Reading a nanobody's paratope against a winged helix-turn-helix protein, one round at a time

The target is a winged helix-turn-helix domain-containing protein from Betaproteobacteria, possibly one domain of it: MKARTLVTQRLYFGLKAIDLRAATGRVLSRVVGLPPERARVSARHLRQDFGVDTVQGNTLVEQLVAEGLLEPPGELQADYGVTERFVEYASARVVEPLPRERARQLLVHACELATRVNGQWTHNPLEIEAVAPFGCYMSRDRQLAELPLGIVVRPRARRARWGRAQTKSDGAREIRAQFRELSSFIHVRMVNDTRRLPRPFAVAFHADSPALVASPSSHPA
The binder is a nanobody, and the starting design is: QVKLQESGGGLVQPGGSLRLSCASSVPIYTLYHLGWYRQAPGKQRELVAGINSLGITKYADSVKGRFTISRDDAKNTVFLQMNSLTTEDTAVYYCNAQLYIGSDLYQYWGQGTQVTVSS

Co-folded model of the target and the binder:
Amino acid sequence: MKARTLVTQRLYFGLKAIDLRAATGRVLSRVVGLPPERARVSARHLRQDFGVDTVQGNTLVEQLVAEGLLEPPGELQADYGVTERFVEYASARVVEPLPRERARQLLVHACELATRVNGQWTHNPLEIEAVAPFGCYMSRDRQLAELPLGIVVRPRARRARWGRAQTKSDGAREIRAQFRELSSFIHVRMVNDTRRLPRPFAVAFHADSPALVASPSSHPA
Amino acid sequence: QVKLQESGGGLVQPGGSLRLSCASSVPIYTLYHLGWYRQAPGKQRELVAGINSLGITKYADSVKGRFTISRDDAKNTVFLQMNSLTTEDTAVYYCNAQLYIGSDLYQYWGQGTQVTVSS
């Protein structure tokens, strides 16, 4: 079961994190001890447990299905199936927002990880070109709901050894997992080109970076 | 896009101190690098001190131990504290910002502020 973290100031499906966790907990209590094929709930019970009217409930249920928390009714079932992802929300850890100083410290760790991947992970056919925070990081908010990181990967220029059969897909999965493990605030977007990152973004690490130029232009702006 | 405004330059005696400030029109945590460069008459512009988005600093050998670069993200400002000044530190000091737009790295310069160290 994956650990999930919810942030107190963020809304999820229109609810605060605490209320979402409580509502999903109430839903799960209806299906306690049932096998997966019978762990199902009606739209009426969903509305009751989330404390919403019929109109709000229809929107809520659509969102929950779209996000993979509910399985829609099948041919033989009128009710919605509760998924593993639904359980993750009900058991989620609720935390305070991330101050920017903490986000900067996480970025230091992310850039250190990128350096280790590039220098020490010779089994992986990929290396990291850039680490690029985006989304709410680019706002002027003093506290963040999350730290979305763009991880720009590229094929390694040199491989140090033979005999390791790892595909680019497996290599990417390994890198993603390691960045996610740094913090529950981190949400990884992996791309092979900076042009595919959500805009705007900042660059915290670049593999080819001349962080400081040796001779700046002699012409002032 | 990025506008930089320096302040704090002036005339100071040898052994004295000055603090330069550089205010940015954009949040400095979105910039790849901020730094102070200087250019003395007849010389090429050289890096004095730099600080990246993570707070990691770098200094020219000639100023290590005497100068300190720092940043205040809330004020969108980077500072250069200059202590134990000598006549060799006389120069125009420029603030520089580096910003990635896509995969391209762009530089932006302030107008410069004069620092003169003389008896």

Everything below, structures and outcomes alike, comes from computation; nothing here has been measured in an assay. Residues are numbered sequentially along each chain shown, so the nanobody numbers don't follow an antibody scheme.

The site on the target mixes greasy and charged surface. Helices supply R100, R104, L107, V108, Y137 and M138, strands supply E129, A204, F205 and H206, and loops add S139, R140, A202, V203, S209, L212 and A214. The starting nanobody meets it with all three CDRs. In CDR1, binder Y29 packs on target R100 and Y137 and hydrogen-bonds to R100 and to the backbone of S139, while its own backbone bonds to Y137. Also in CDR1, P27 packs on R140, T30 on M138, Y32 on V203, H206, S209 and A211, and H33 on L212. In CDR2, L54 packs on L107, V108 and C111 with a backbone hydrogen bond to R104, and K58 packs on L212. In CDR3, Y100 packs on V203 and H206. This design is the first current lead.

The first round makes two changes in CDR3, Y100E and S103T. Together they are predicted to be strongly deleterious, so the starting design stays the lead. Before the change, binder Y100 lies against target V203 and H206, and S103 only grazes T194. Afterwards the model can't place the binder with any confidence, so there are no new contacts to read. A likely factor is that E100 puts a charge where an aromatic ring had met V203, though S103T came along and the two can't be separated.

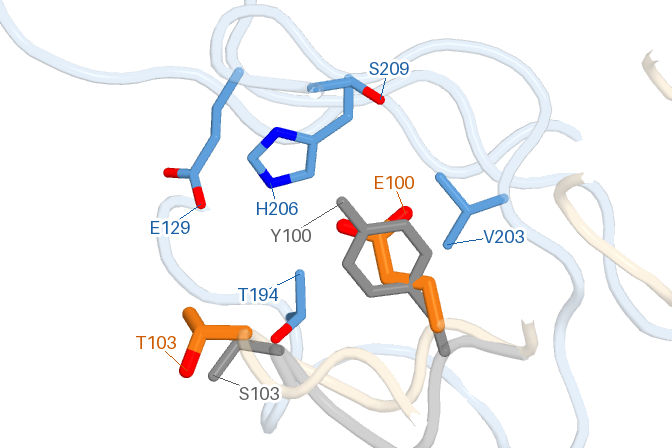
Y100E and S103T, with the variant laid onto the earlier design's pose: old side chains gray, new ones orange, and target residues including V203, H206 and T194 blue. The close-ups each come from a single predicted structure, whose polar contacts are dashed; the text follows the consensus of the predictions, so the two can differ.

Next come V26I and H33W in CDR1 with L54F in CDR2. Computed binding goes down by a wide margin, and the lead is unchanged. In the lead, V26 makes only slight contact with target R140, H33 packs on L212, and L54 covers L107, V108 and C111. All three replacements are larger, and the prediction no longer settles on a binding pose. Extra bulk may be hard to fit here, but the round can't say at which position.

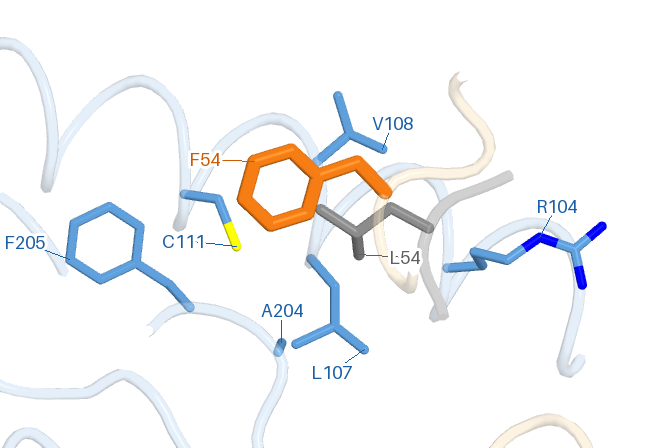
L54F beside target residues R104, L107, V108 and C111.

This round combines Y29V in CDR1 with Y100L and G102T in CDR3. The set is expected to hurt binding badly, and the starting design remains the lead. Y29 is the richest contact in the lead, and Y100 has its packing on target V203 and H206; G102 only brushes T194, R199 and F201. No trustworthy arrangement comes out for the variant. Valine and leucine both lack an aromatic ring, and valine can't make the side-chain hydrogen bonds of Y29, which probably contributes.

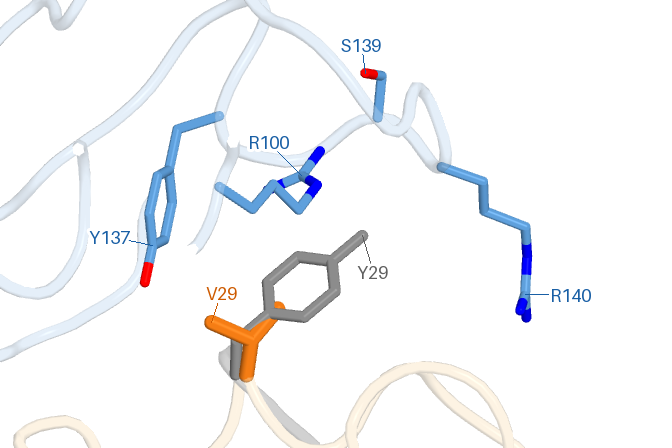
Y29V, with the variant laid onto the earlier design's pose, near target residues R100, Y137, S139 and R140.

Now H33F in CDR1 goes in with S53V and L54P in CDR2. This trio is predicted to bind more tightly, and it becomes the current lead. F33 keeps the packing on target L212 that H33 had. S53 had only slight contact with R104, V203 and A204, whereas V53 packs on Y137, V203 and A204. P54 keeps its backbone hydrogen bond to R104 and its packing on L107 and V108, trading C111 for A204. The pose shifts, and Y29 loses its hydrogen bond to R100. The gain plausibly owes something to nonpolar V53 meeting a largely nonpolar patch, but the three changes aren't tested apart.

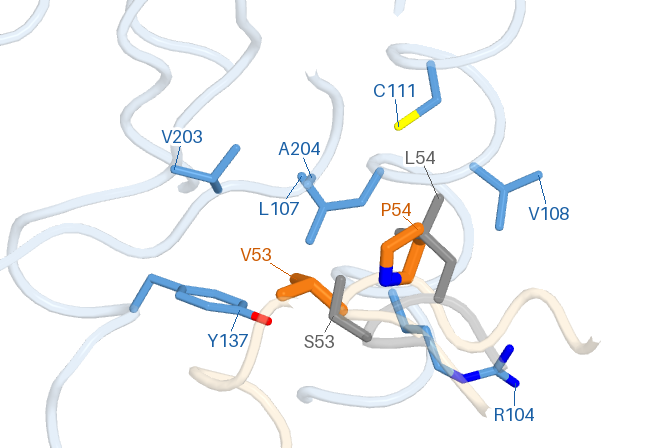
S53V and L54P facing target residues R104, L107, V108, Y137, V203 and A204.

The following round tries two arginines, F33R in CDR1 and Y100R in CDR3. The pair is expected to hurt, clearly though not drastically, so the lead with F33 and Y100 stays. F33 had packed on target L212; R33 packs on A211 instead. Y100 had packed on V203 and H206 and bonded to S209; R100 keeps the packing but not the hydrogen bond. The pose also moves, and P54 loses its backbone hydrogen bond to R104. Swapping an aromatic side chain for a charged one at L212 may be part of the cost.

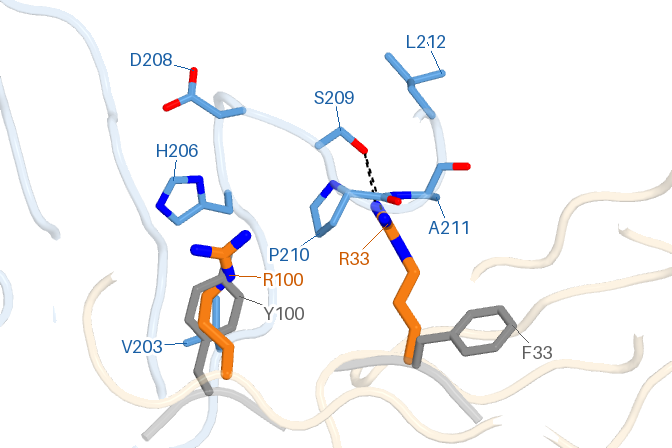
F33R and Y100R near target residues V203, H206, S209, A211 and L212.

P54L in CDR2, which restores the original leucine, is paired with L105R in CDR3. Computed binding drops heavily, and P54 and L105 both stay in the lead. L54 packs on target L107, V108 and C111, much as it did at the start, but the backbone hydrogen bond to R104 and the packing on A204 are gone, and V53 no longer packs on V203. L105 had no steady partner on the target, and R105 just grazes S209. The lost contacts around P54 fit the result, but L105R may carry some of the blame.

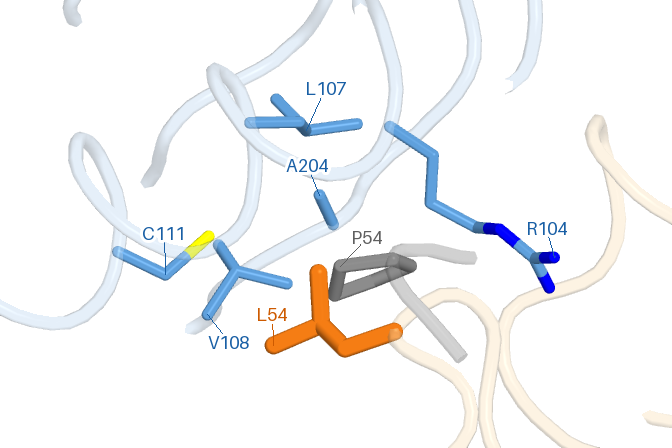
P54L beside target residues R104, L107, V108, C111 and A204.

Here Y29S in CDR1 joins G50Y in CDR2. The combination is predicted to be highly deleterious, and the lead doesn't change. Y29 had packed on target R100 and Y137 and bonded to the backbone of S139; S29 merely skims M138 and A202. G50 had lightly touched L212, and Y50 finds no lasting contact. The pose shifts, and a few gains elsewhere, such as a hydrogen bond from Y100 to H206, don't make up for it. Serine is probably too small to fill the space of Y29, though the bulky Y50 is an equally open suspect.

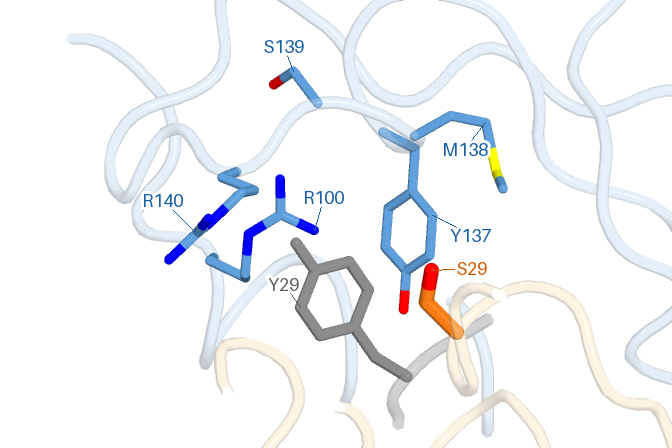
Y29S near target residues R100, Y137, M138 and S139.

The next pair is Y29M in CDR1 and G55L in CDR2. It is predicted to be beneficial, and the design carrying both is the new lead. M29 gives up the tyrosine's contacts with target R100, Y137 and S139 and packs on M138 instead. G55 had barely met R104, while L55 packs on it. The pose shifts: V53 trades V203 for A202, Y100 gains a hydrogen bond to H206, and P27 and T30 lose their packing. A plausible reading is that two nonpolar side chains find good surface to cover, but the credit can't be divided between them.

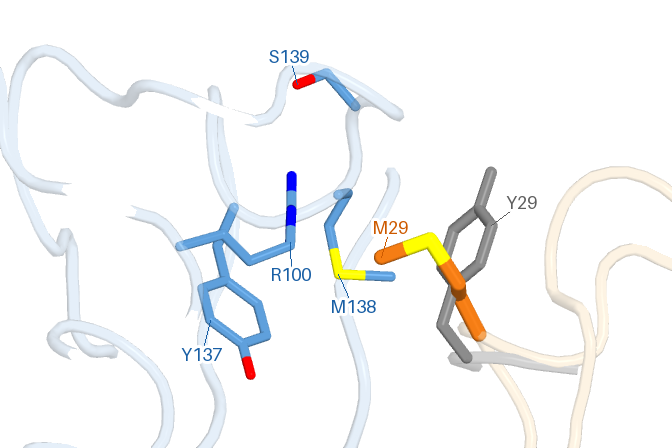
Y29M, with the old binder laid onto the new pose, near target residues R100, Y137, M138 and S139.

Two valines follow, M29V in CDR1 and N52V in CDR2. Binding is expected to be far weaker, and M29 and N52 are kept. In the lead, M29 packs on target M138 and N52 on L212. In the variant the nanobody sits differently altogether: V29 comes only loosely near the target's M1, and V52 packs on the target's V32. Valine is shorter than methionine, which might loosen the hold on M138, but N52V could just as well be what displaces the binder.

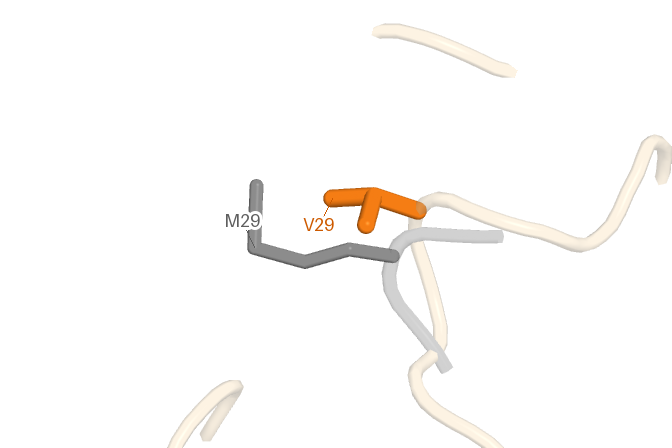
M29V, with the old binder laid onto the new pose; no target residue is close enough to be drawn.

T30S and Y32L, both in CDR1, are the next changes. They are predicted to weaken binding severely, and the lead holds. T30 has only light contact with target M138, F201 and A202. Y32 does more, packing on V203, H206 and A211 and hydrogen-bonding to the backbone of S209 and A211. With the changes, the model gives no dependable pose. Leucine has neither the ring nor the hydroxyl of Y32, a likely reason for the loss.

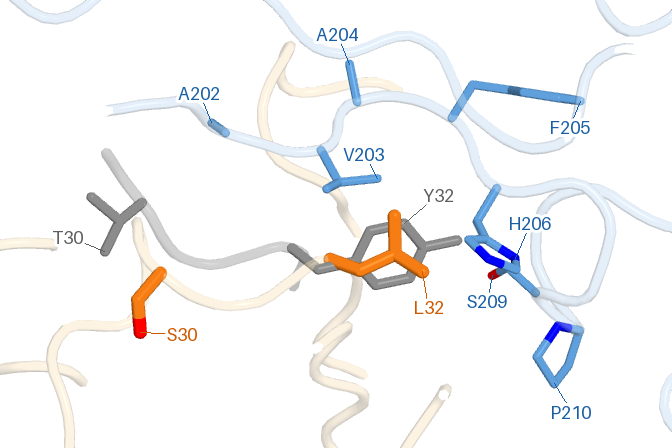
T30S and Y32L near target residues A202, V203, H206 and S209.

G50Y in CDR2 returns, now with S103A and L105N in CDR3. Computed binding falls sharply, and none of the three is carried forward. In the lead, S103 hydrogen-bonds to target E129, while G50 and L105 only graze L212 and S209. The variant's placement is too uncertain to interpret. Alanine can't make the side-chain hydrogen bond to E129, which may matter, but G50Y has now been present in two heavy losses.

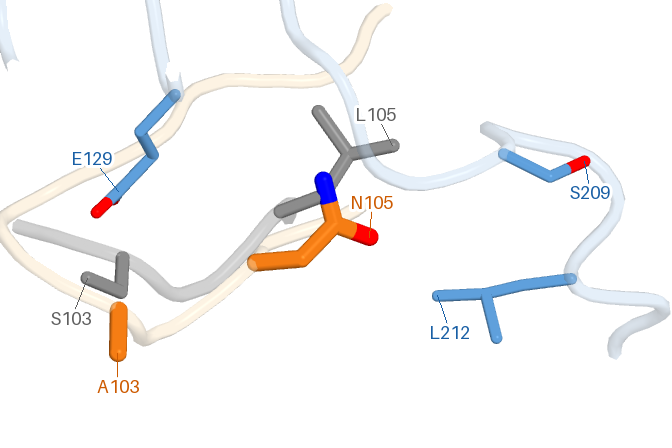
S103A and L105N near target residues E129, S209 and L212.

This round has G50S and L55A in CDR2 and G102Q in CDR3. The trio is expected to hurt a great deal, so the lead keeps G50, L55 and G102. A55 hardly reaches target R104, which L55 had packed against, and S50 loses even the light touch on L212. Q102 gains packing on R195, and F33 gains packing on A214, yet neither rescues the design. The smaller side chain at 55 is a reasonable suspect, not a proven one.

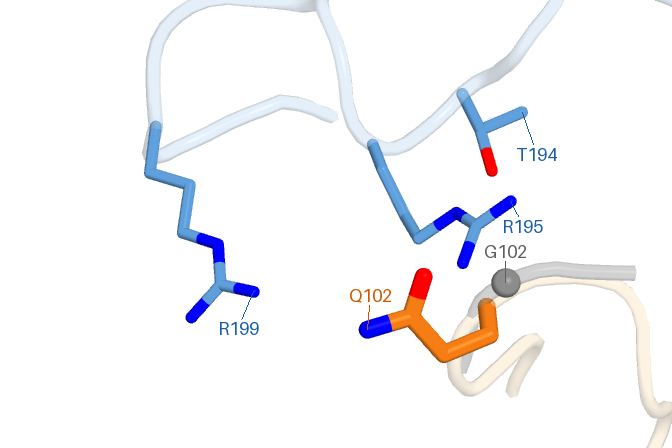
G102Q near target residues T194, R195 and R199.

T30E in CDR1, N52I in CDR2 and S103Y in CDR3 are tried together. The result is predicted to be much weaker binding, and the lead survives. N52 packs on target L212 and S103 bonds to E129 in the lead; T30 adds only light contacts. No reliable pose emerges with the three changes. The contacts don't show which is to blame, though tyrosine is far larger than the serine it replaces beside E129.

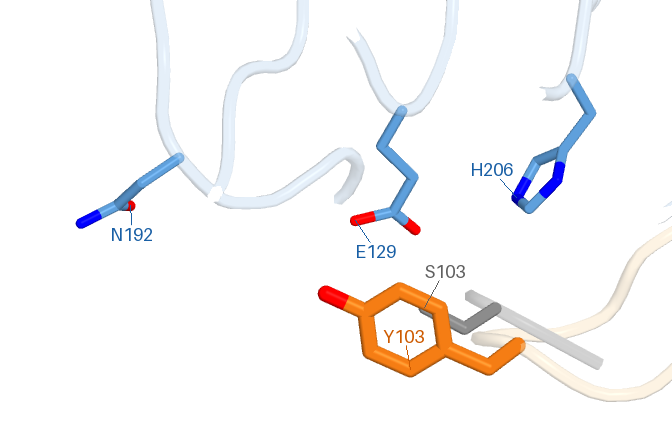
S103Y, with the variant laid onto the earlier design's pose, near target residues E129, N192 and H206.

M29I in CDR1 comes with Y100F and G102N in CDR3. This set is predicted to be deleterious, by a moderate rather than a large amount, and the lead stays put. I29 still packs on target M138, and N102 even gains packing on R195. F100 keeps its packing on V203 and H206 but loses the hydrogen bonds that Y100 made to H206 and S209. Since phenylalanine differs from tyrosine only by the hydroxyl, those lost bonds are the most visible explanation, with the other two changes still in play.

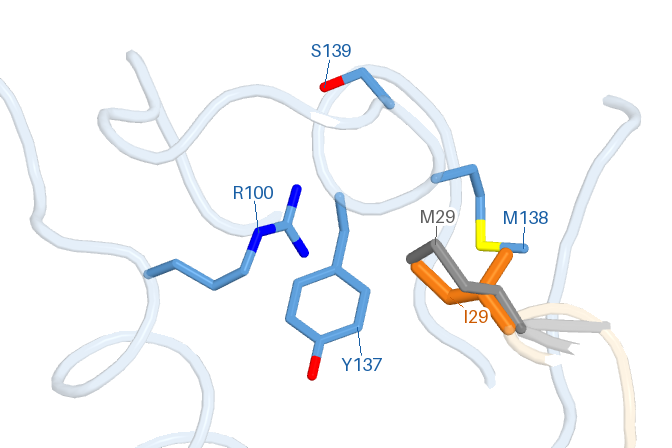
M29I near target residues R100, Y137, M138 and S139.

V53W and P54D sit side by side in CDR2. Together they are expected to hurt binding severely, and V53 and P54 remain in the lead. V53 packs on target A202 and A204, and P54 packs on L107 and A204 with its backbone hydrogen bond to R104. The variant has no well-defined pose. Putting a charged aspartate against nonpolar L107 and A204 is a likely problem, and the much bulkier tryptophan may be another.

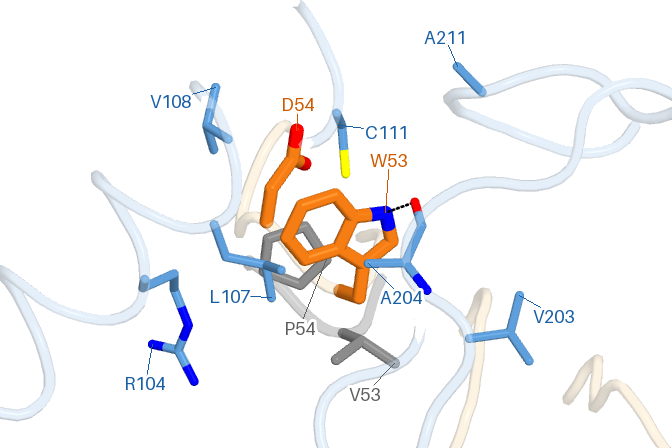
V53W and P54D near target residues R104, L107, V108, V203 and A204.

Then come Y32F in CDR1, K58Y in CDR2 and Q98R in CDR3. The trio is predicted to bind more tightly, and it replaces the lead. F32 gives up the hydrogen bonds to the backbone of target S209 and A211, but now packs on V203, A204, F205, H206 and S209. Y58 packs on L212 as K58 did, and position 98 has no steady target contact before or after. The broader packing of F32 on a mostly nonpolar patch may outweigh the lost bonds, though the changes aren't tested singly.

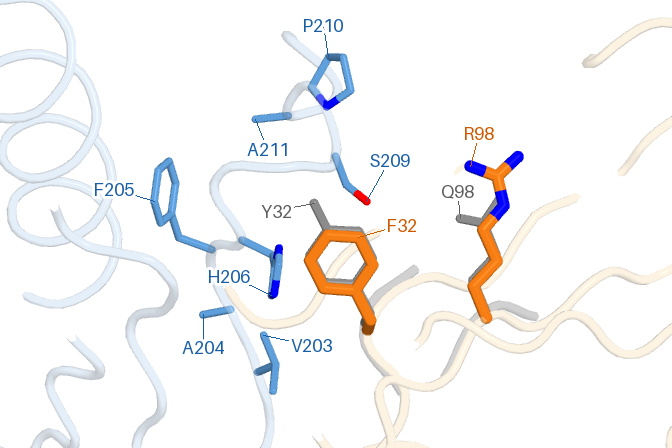
Y32F and Q98R near target residues V203, A204, F205, H206 and S209.

That design is the best of the run, with a confident predicted interface and computed binding far better than the start: QVKLQESGGGLVQPGGSLRLSCASSVPIMTLFFLGWYRQAPGKQRELVAGINVPLITYYADSVKGRFTISRDDAKNTVFLQMNSLTTEDTAVYYCNARLYIGSDLYQYWGQGTQVTVSS

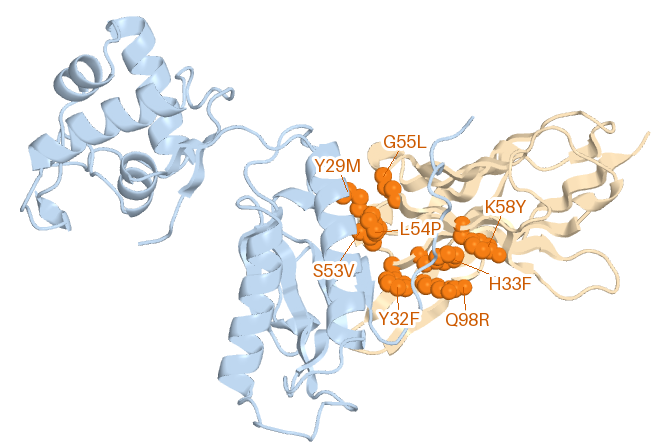
The whole final complex, target pale blue and binder pale orange, with the side chains that differ from the start as orange spheres.

So what does this target want, as far as the predictions go? They favor a mostly nonpolar surface across CDR1 and CDR2, with a few well-placed polar contacts from CDR3. Every round combined changes, so these are leanings, not isolated effects.

In CDR1, position 29 favors methionine on target M138; serine, valine and isoleucine all came in losing sets. Position 32 favors an aromatic side chain over V203 and H206, with phenylalanine in the best design and leucine in a losing one. Position 33 does well with phenylalanine on L212, while tryptophan and arginine both sat in sets that lost.

In CDR2, the predictions favor valine at 53, proline at 54 and leucine at 55, which together cover A202, A204, L107 and R104. I56, never changed, packs on V108, V213 and A214, and Y58 covers L212. Tryptophan at 53, aspartate at 54 and alanine at 55 are best avoided, and N52 and G50 are safer left alone.

In CDR3, keep Y100: its ring packs on V203 and H206 and its hydroxyl suits the hydrogen bonds to H206 and S209. Glutamate, leucine, arginine and phenylalanine there all came with weaker predicted binding. Keep S103 for its bond to E129, and leave G102 as glycine, since new contacts with R195 never coincided with a gain.